# Supplementary Note: Sequential Substitutions in a Minibinder Against MutT

The target was 8-oxo-dGTP pyrophosphatase MutT, a NUDIX-family protein from Pseudomonadota.

Target sequence: MNKEVRVTYRDSDLDVRVQLAALCWNESKDGTRILLITSRDTGRWVLPKGWPMADRSHADAALTEAWEEAGVTGATDGFPVGNYSYDKVLCRDTDLALRCDVEVYPVRVASLARKYPEYRQRRRKWFSPEKAARKVDEPDLQQLILAFAAGNAKQTGAEESGSVQGVARV

Starting minibinder, 73 residues, the first reference: MRRRYGELSAAAEITSIRLDPSGRYLIIDARVTIETDVGRETAPARMRVPRGTDDFDAVRREIAEAVIRELAR

Modelled complex:
């Protein structure tokens, strides 16, 4: 008696699933920038994210969400940088929320499209890592953003001192 | 295509009911079981309803339907 809406499933029990998010970033003359978008539900600043997709990896799902929700074209190495949890609001009248675990993939932004699937539904904005951390609500995401940026600054600094590669893009 | 799944169902099981600090609402914790063509997943959900609420089948239905709507977007 717990089921409300039925669509029959054919396979057996499988793994617990998480959402996939894109930590979209680039380098500017002022350092690492983090791209955030507004949630359709609450208007709060969040990462682009969504549910797993049957036909692609978690990393490719994160890239897909970055495109659909933020107009991002970019690349990831396919390894997550961390996880966070949040409560996804499904109904404002009752504050119904679903607890979601989120696996975060770094996405270096190559370009931003002016029009993309959700451009009318969301705002997007670049932030410094410190400001991005203050804009998001989840303490573990705040820490993840700051740790990512600190690691990125070390790598960028090492590349400048020992390498001639690495071209920043918007 | 909005559908990421060939099949999709959800069910909610209430795991706790408690009174919120104001005394005017029930805080409902539930475990949602989601079944798709890629597998089965569970996730916690939380909902607030008026203290006088007594139709918990309707509460479970509302949770499950909201989850289905979200995943079908």
């Amino acid at each position: 008696m717990n089921k409300e809406v039925r669509v029959t499933y054919r396979d057996s029990d499988l793994d617990v699933r998480v959402q996939l998010a894109a930590l979209c970033w680039n380098e500017s003359k002022d350092g690492t920038r983090i791209l955030l978008i507004t949630s359709r539900d609450t208007g709060r600043w969040v990462l682009p994210k969504g549910w797993p997709m049957a036909d692609r990896s978690h990393a490719d799902a994160a890239l897909t969400e970055a495109w659909e929700e933020a107009g991002v074209t970019g690349a990831t190495d396919g390894f997550p940088v961390g996880n966070y949890s949040y409560d996804k609001v499904l109904c404002r009248d009752t504050d119904l929320a679903l607890r979601c675990d989120v696996e975060v993939y770094p996405v270096r932004v190559a370009s931003l499209a002016r029009k993309y699937p959700e451009y009318r539904q969301r705002r997007r904005k670049w932030f410094s890592p410190e400001k991005a951390a203050r804009k998001v609500d989840e303490p573990d995401l705040q820490q993840l953003i700051l740790a990512f940026a600190a690691g990125n600054a070390k790598q960028t600094g090492a590349e400048e001192s020992g390498s001639v590669q690495g071209v920043a893009r918007v | 295509m909005r559908r990421r799944y060939g099949e999709l169902s959800a069910a909610a099981e209430i795991t706790s009911i408690r009174l919120d600090p104001s005394g005017r609402y029930l805080i409902i914790d539930a475990r949602v079981t989601i079944e798709t063509d890629v597998g089965r997943e569970t996730a916690p959900a939380r909902m607030r309803v008026p203290r006088g609420t007594d139709d918990f089948d309707a509460v479970r239905r509302e949770i499950a339907e909201a989850v289905i709507r979200e995943l079908a977007r």

Both the structures and the binding outcomes described here were computed from modelled interfaces; none was measured.

## I28V

The first step changed I28, on the binder's second strand, to valine. I28 had no steady contact with the target. Once I28V was in the sequence, predicted affinity was higher, and the substitution was carried forward into the reference. V28 also touched nothing on the target, but the modelled pose shifted: binder I34 now packed on target R17, E41 hydrogen-bonded to the backbone of V18, and E70 reached W51. Any benefit was therefore probably indirect, through the pose.

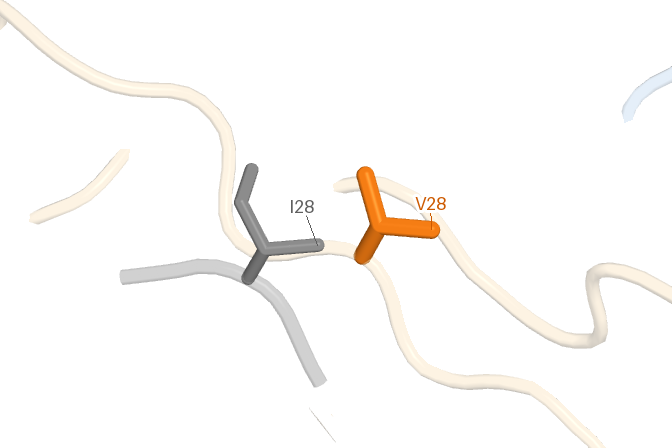
Close-up of I28V, with the old side chain in gray and the new one in orange; no target residue (blue) is close enough to be drawn. Dashes in these pictures mark polar contacts in a single prediction; the text counts only contacts that most of the models share.

## E62R

E62, on the binder's helix, made only slight contact with target T94 and L96. This step replaced it with arginine, reversing its charge. When E62R was introduced into the reference, predicted binding declined, so the substitution was dropped and the reference stood. R62 still grazed L96, and binder Y5 lost a hydrogen bond to target R17 as the pose shifted. These small changes do not clearly explain the result.

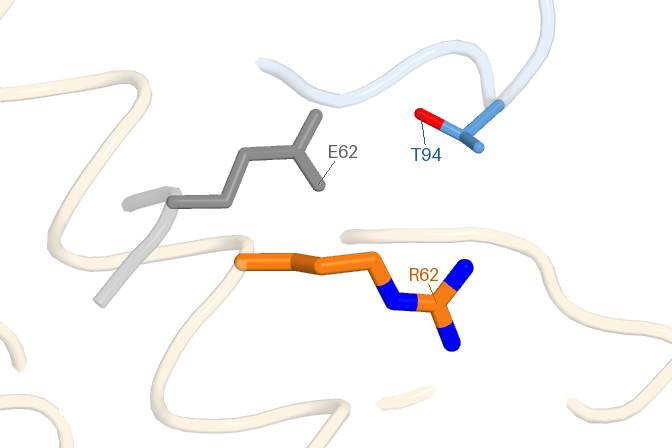
Close-up of E62R, with target residue T94 drawn.

## E41Q

E41, on the binder's third strand, packed on target R17, formed a salt bridge with it, and hydrogen-bonded to the backbone of V18. The substitution to glutamine kept nearly the same size but removed the charge. The binder with E41Q was predicted to be a much stronger hit than the reference, and Q41 was carried forward. It still packed on R17 and hydrogen-bonded to it, without the salt bridge. A neutral amide probably costs less to bury than a carboxylate while still offering polar contacts. The Y5 bond to R17 was absent here too, so its loss need not be harmful.

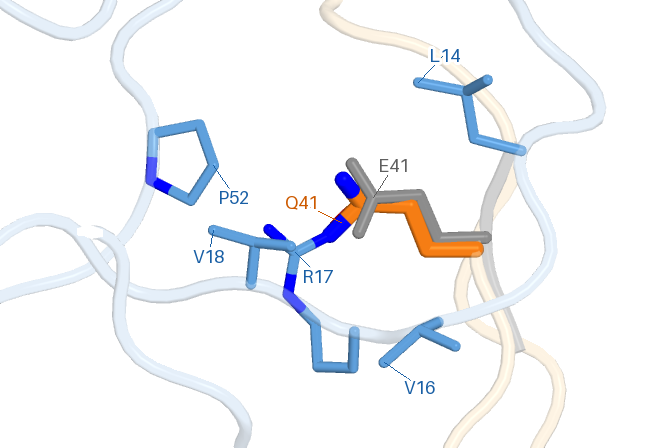
Close-up of E41Q, with target residues L14, V16, R17, V18 and P52 drawn.

## R4F/T42F/E70V

Three binder residues changed together. R4 packed on target W51. T42 hydrogen-bonded through its side chain to the backbone of D15 and paired backbone to backbone with R17. E70, on the helix, packed on W51, K88 and L90 and formed a salt bridge with K88. R4F/T42F/E70V was predicted to weaken binding to the target severely, and the reference stood. F4 lost steady contact, F42 packed on L14 and D15, and V70 kept K88 and L90 but lost W51 and the salt bridge. Lost polar contacts may have contributed, but the step cannot say which substitution did the damage.

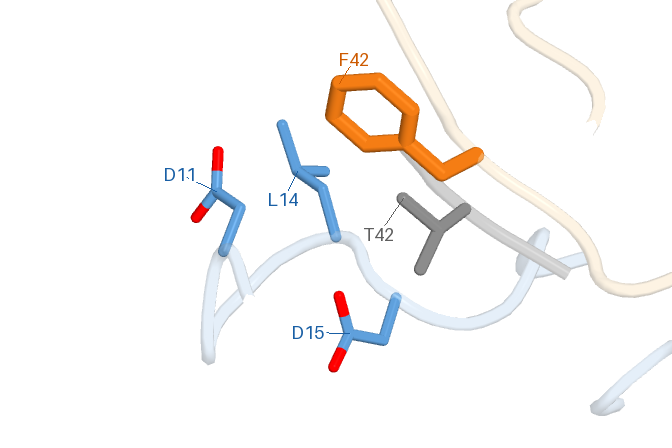
Close-up of T42F, with target residues D11, L14 and D15 drawn.

## A43M

A43, on the third strand, packed on target R17 and L98. Methionine offered a longer nonpolar side chain at the same place. With A43M, this binder was predicted to grip the target about the same, and the reference was kept. M43 added contacts with W51 and C100, while V32 lost its packing on L98 and T42 its backbone pairing with R17. The gains and losses plausibly offset one another.

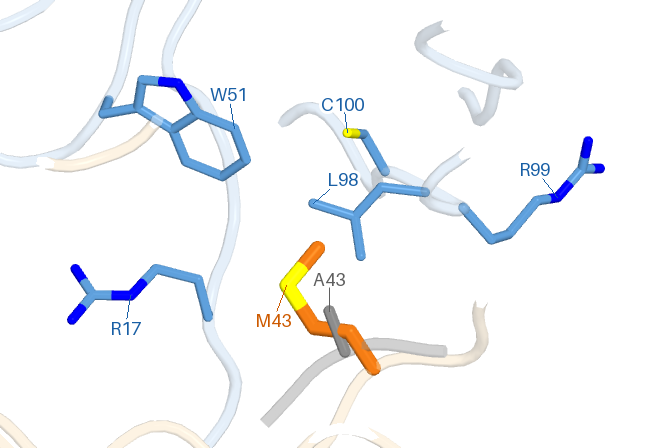
Close-up of A43M, with target residues R17, W51, L98, R99 and C100 drawn.

## E70K

This step changed E70 alone, replacing the acid that packed on target W51, K88 and L90 and paired with K88. Lysine reversed the charge. E70K appeared in the predictions to impair binding to the target badly, and it was not kept. The model settled on no reliable placement, so the new contacts cannot be read. Setting a positive charge near K88 where a negative one had been is a likely reason.

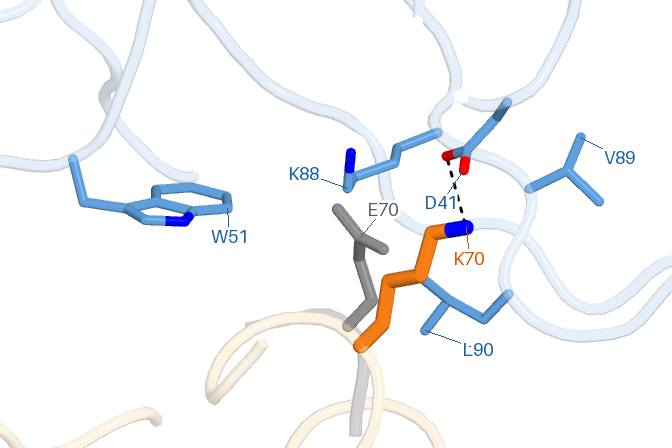
Close-up of E70K, with target residues D41, W51, K88, V89 and L90 drawn.

## P44L/R48V/A66V

P44 and R48 lie on the binder's third strand. P44 packed on target R99 and shared a backbone hydrogen bond with it; R48 had a backbone bond with T94 and a salt bridge with D95. A66, on the helix, packed on L90. Once P44L/R48V/A66V was in the sequence, predicted affinity was far lower, and the reference stood. The model gave no trustworthy pose, so neither the new contacts nor the share of each substitution can be judged.

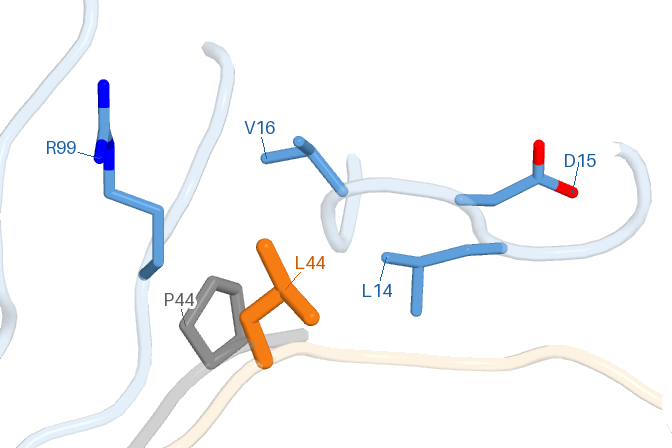
Close-up of P44L, with target residues L14, D15, V16 and R99 drawn.

## V38A

V38, in a binder loop, packed on target P52, M53 and A54. Alanine trimmed the side chain. When V38A was introduced into the reference, predicted binding improved, and A38 was carried forward. It touched the same three residues. Nearby, D37 gained packing on A54, and Q41 exchanged its bond to the R17 side chain for one to the R17 backbone; T42 lost its backbone pairing with R17, and A43 its packing there. A smaller side chain may simply fit this surface better.

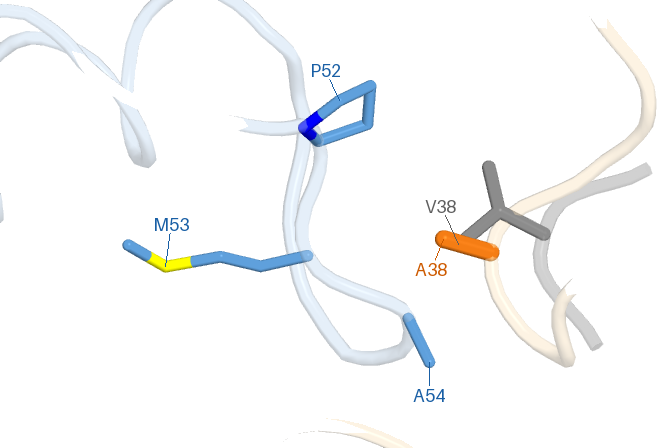
Close-up of V38A, with target residues P52, M53 and A54 drawn.

## R48I

R48 was tested alone, with its backbone bond to target T94 and its salt bridge to D95. Isoleucine could preserve the first but not the second. The binder with R48I was predicted to be a hit comparable to the reference, which was retained. I48 kept the backbone bond and packed on D95. The salt bridge therefore seems to add little net benefit in the model, perhaps because pairing charges also means stripping them of water.

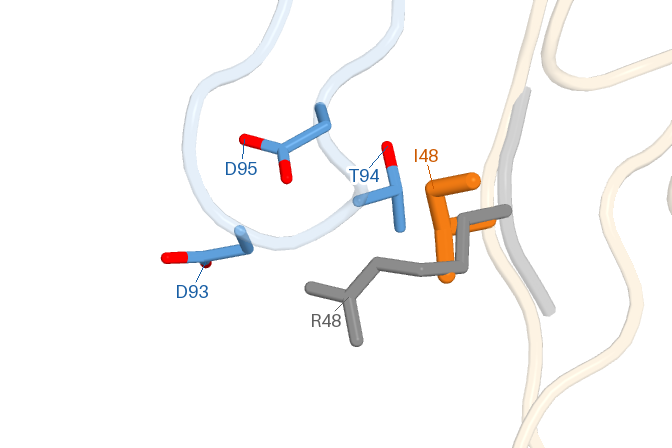
Close-up of R48I, with target residues D93, T94 and D95 drawn.

## E70K in the V38A background

The lysine substitution was repeated on the updated reference, where E70 packed on target K88 and L90 and paired with K88. E70K was again predicted to weaken binding to the target greatly, and the reference stood. This time the contacts were readable: K70 packed on K88 and L90 and formed a salt bridge with D41, while R73 lost its own salt bridge with D41 and T42 its backbone bond with D15. The new ion pair apparently did not compensate for placing lysine against K88.

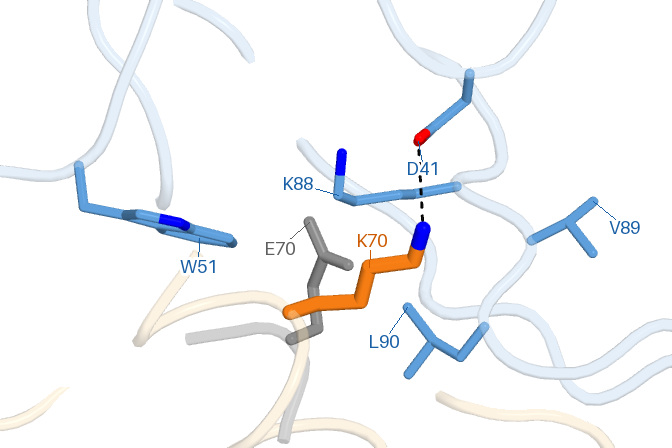
Close-up of E70K in the later reference, with target residues D41, W51, K88, V89 and L90 drawn.

## R40A/I63V/L71M

R40, on the third strand, only grazed target L14. On the helix, I63 packed on L96 and L71 on W51. With R40A/I63V/L71M, this binder was predicted to grip the target worse, and none of the three was kept. A40 had no steady contact, while V63 and M71 kept their predecessors' partners. E70 now sat near D41, an unfavorable pairing of like charges. That may have contributed, but the effect cannot be assigned to one substitution.

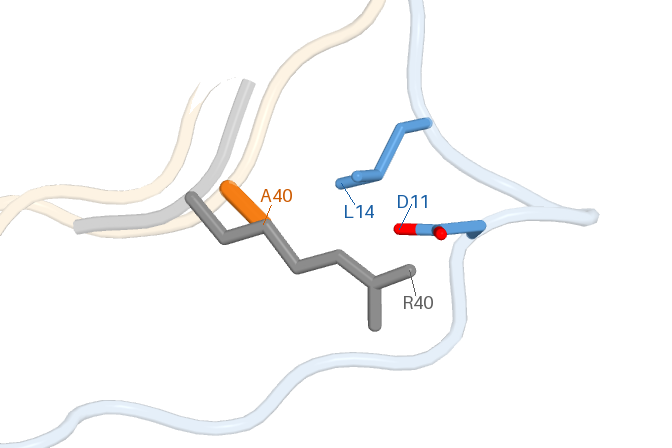
Close-up of R40A, with target residues D11 and L14 drawn.

## A38W

A38 packed on target P52, M53 and A54. Tryptophan put a large aromatic ring at this loop position. A38W appeared in the predictions to impair binding to the target severely, and alanine was retained. W38 kept P52 and A54 but lost M53. R3 gained a salt bridge with E65, yet D37, Q41 and T42 lost contacts with A54, R17 and D15 respectively. The ring was probably too bulky for this site.

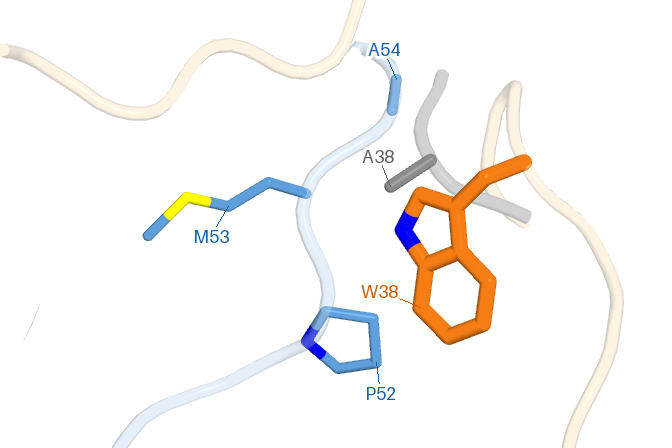
Close-up of A38W, with target residues P52, M53 and A54 drawn.

## M47W

M47, on the third strand, packed on target T94 and L96. This step replaced its flexible side chain with a larger, rigid ring. Once M47W was in the sequence, predicted affinity was far lower, and the reference stood. No dependable pose emerged, so the contacts of W47 are unknown. Excess bulk is a plausible cause.

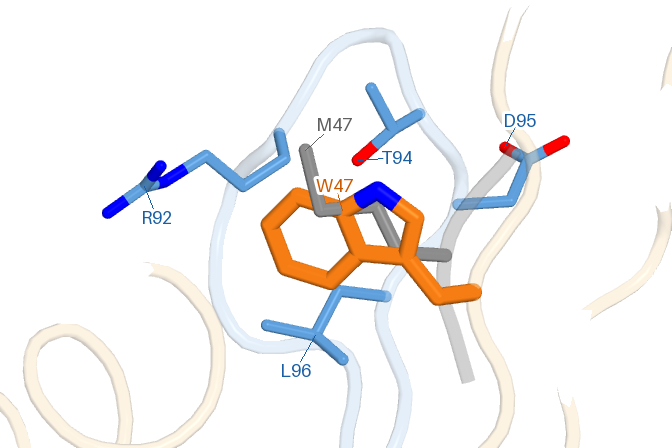
Close-up of M47W, with target residues R92, T94, D95 and L96 drawn.

## I34V/Q41S/A43K

I34, on the second strand, had no steady contact. Q41 hydrogen-bonded to the backbone of target R17 and packed on V18 and P52; A43 packed on L98. When I34V/Q41S/A43K was introduced into the reference, predicted binding declined sharply, and all three were dropped. The binder adopted a different pose: V34 packed on V16, S41 on R17 without its predecessor's hydrogen bond, and K43 on W51 and L98 while bonding to the R17 backbone. Serine's shorter reach may have mattered, but the substitutions were not separated.

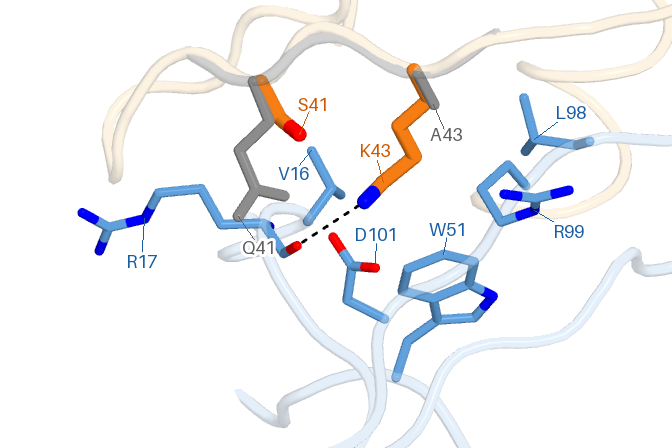
Close-up of A43K and Q41S, the old binder laid onto the new pose, with target residues V16, R17, W51, L98, R99 and D101 drawn.

## Q41D

Q41 was next changed alone, from the amide that bonded to the R17 backbone and packed on V18 and P52 to a shorter acid. The binder with Q41D was predicted to be a much weaker hit than the reference, which stood. No pose could be trusted. Restoring a negative charge here, on a shorter side chain, is the likely problem, consistent with the earlier gain from E41Q.

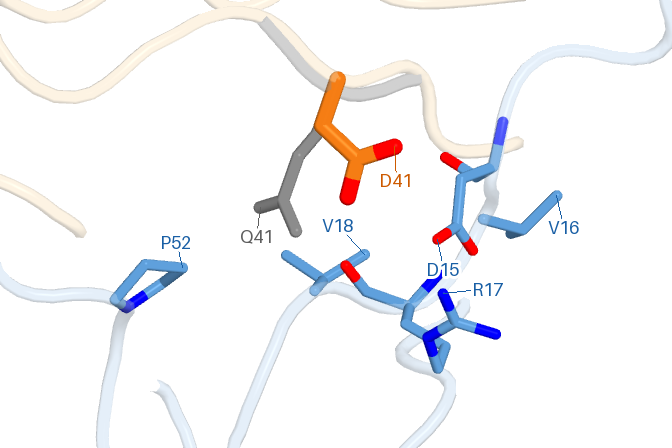
Close-up of Q41D, the variant laid onto the earlier design's pose, with target residues D15, V16, R17, V18 and P52 drawn.

## G6S/L8I/S16A

These substitutions lay in the binder's first loop and first strand, and none of the original residues steadily touched the target. G6S/L8I/S16A was predicted to strengthen binding to the target, and all three were carried forward together. The new residues made no steady contact either. Y5 gained packing on target W51, while T42 lost its backbone bond with D15. The contacts do not explain the gain, and no single substitution can be credited.

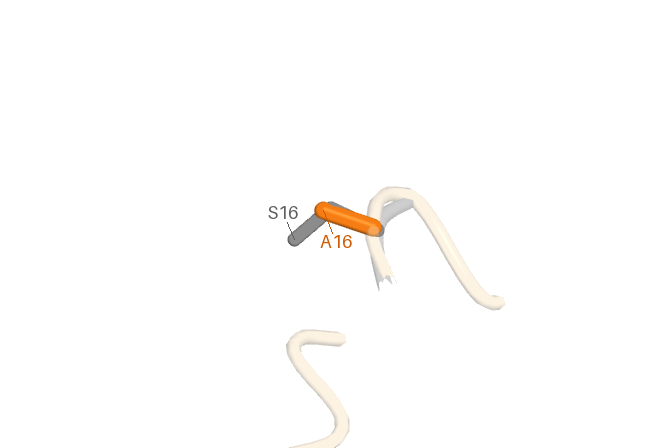
Close-up of S16A; no target residue is close enough to be drawn.

## E70D

E70 packed on target W51, K88 and L90 and paired with K88. Aspartate kept the charge on a shorter side chain. With E70D, this binder was predicted to grip the target worse, and glutamate was retained. D70 kept its salt bridge with K88 and its packing on K88 and L90, but exchanged packing on W51 for a hydrogen bond. Y5 also lost W51, and Q41 its bond to the R17 backbone. The shorter side chain probably suits this site less well.

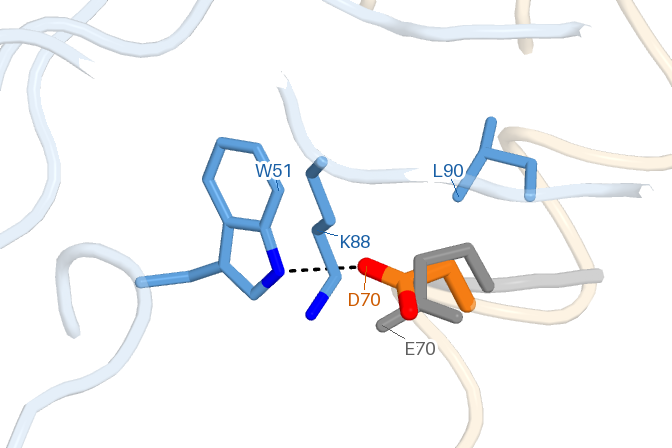
Close-up of E70D, with target residues W51, K88 and L90 drawn.

## E70N

The same glutamate was then replaced by asparagine, which is both shorter and neutral. E70N appeared in the predictions to impair binding to the target, and E70 stayed. N70 hydrogen-bonded to W51 and packed on K88 and L90, but the salt bridge with K88 was gone. R4 also lost its salt bridge with E65, and Y5 its packing on W51. Losing both charge and length is a reasonable explanation.

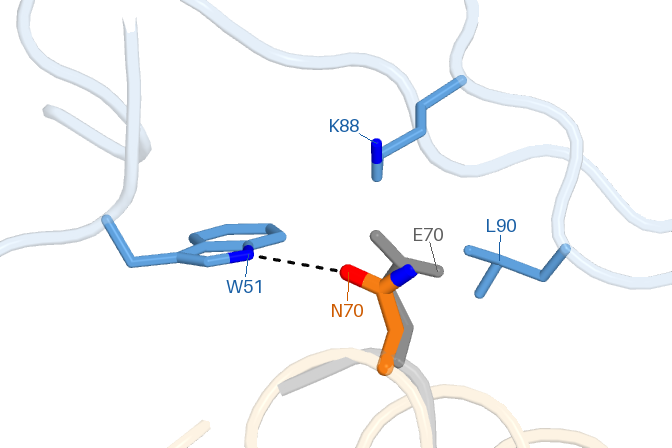
Close-up of E70N, with target residues W51, K88 and L90 drawn.

## Final design

The overall best design carried I28V, E41Q, V38A and G6S/L8I/S16A, and was predicted to bind far better than the starting minibinder.

Final sequence: MRRRYSEISAAAEITAIRLDPSGRYLIVDARVTIETDAGRQTAPARMRVPRGTDDFDAVRREIAEAVIRELAR

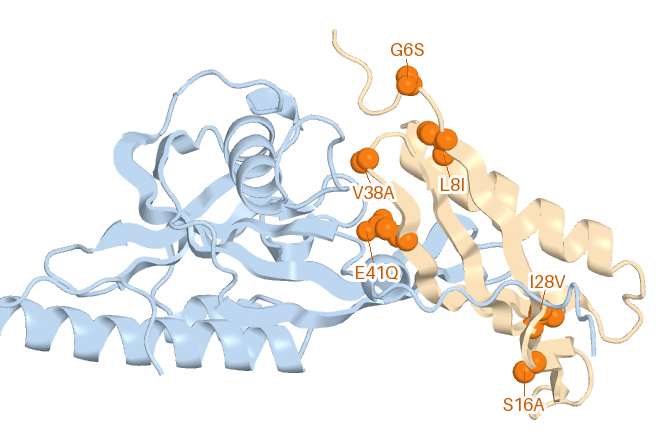
The whole final complex, with the target in pale blue, the binder in pale orange, and the side chains that differ from the start as orange spheres.

## What this target favors in a binder

The predictions favor a neutral, polar side chain at binder position 41, beside target R17, V18 and P52. Glutamine surpassed glutamate, and aspartate was much worse; serine also failed, though only alongside other changes. Position 38, against P52, M53 and A54, favors a small residue: alanine surpassed valine, while tryptophan was strongly disfavored.

Position 70 favors glutamate, which combines negative charge for K88 with enough length to pack on W51 and L90. Aspartate and asparagine were both worse, and lysine was much worse on two references. Position 47 favors methionine over tryptophan against T94 and L96.

Nonpolar contacts fill much of the remaining interface: V32, A43 and V67 on L98, I63 on L96, A66 on L90, and L71 on W51. Position 43 tolerated methionine as well as alanine. The third strand also pairs through its backbone at P44, R46 and R48 with R99, A97 and T94. At position 48, isoleucine matched arginine, so the salt bridge with D95 appears dispensable.

The predictions advise against reversing the charge at position 70, restoring an acid at 41, or forcing large rings into 38 and 47. Residues away from the target deserve attention too: I28V and the G6S/L8I/S16A group were favored without touching it, for reasons the contacts do not reveal.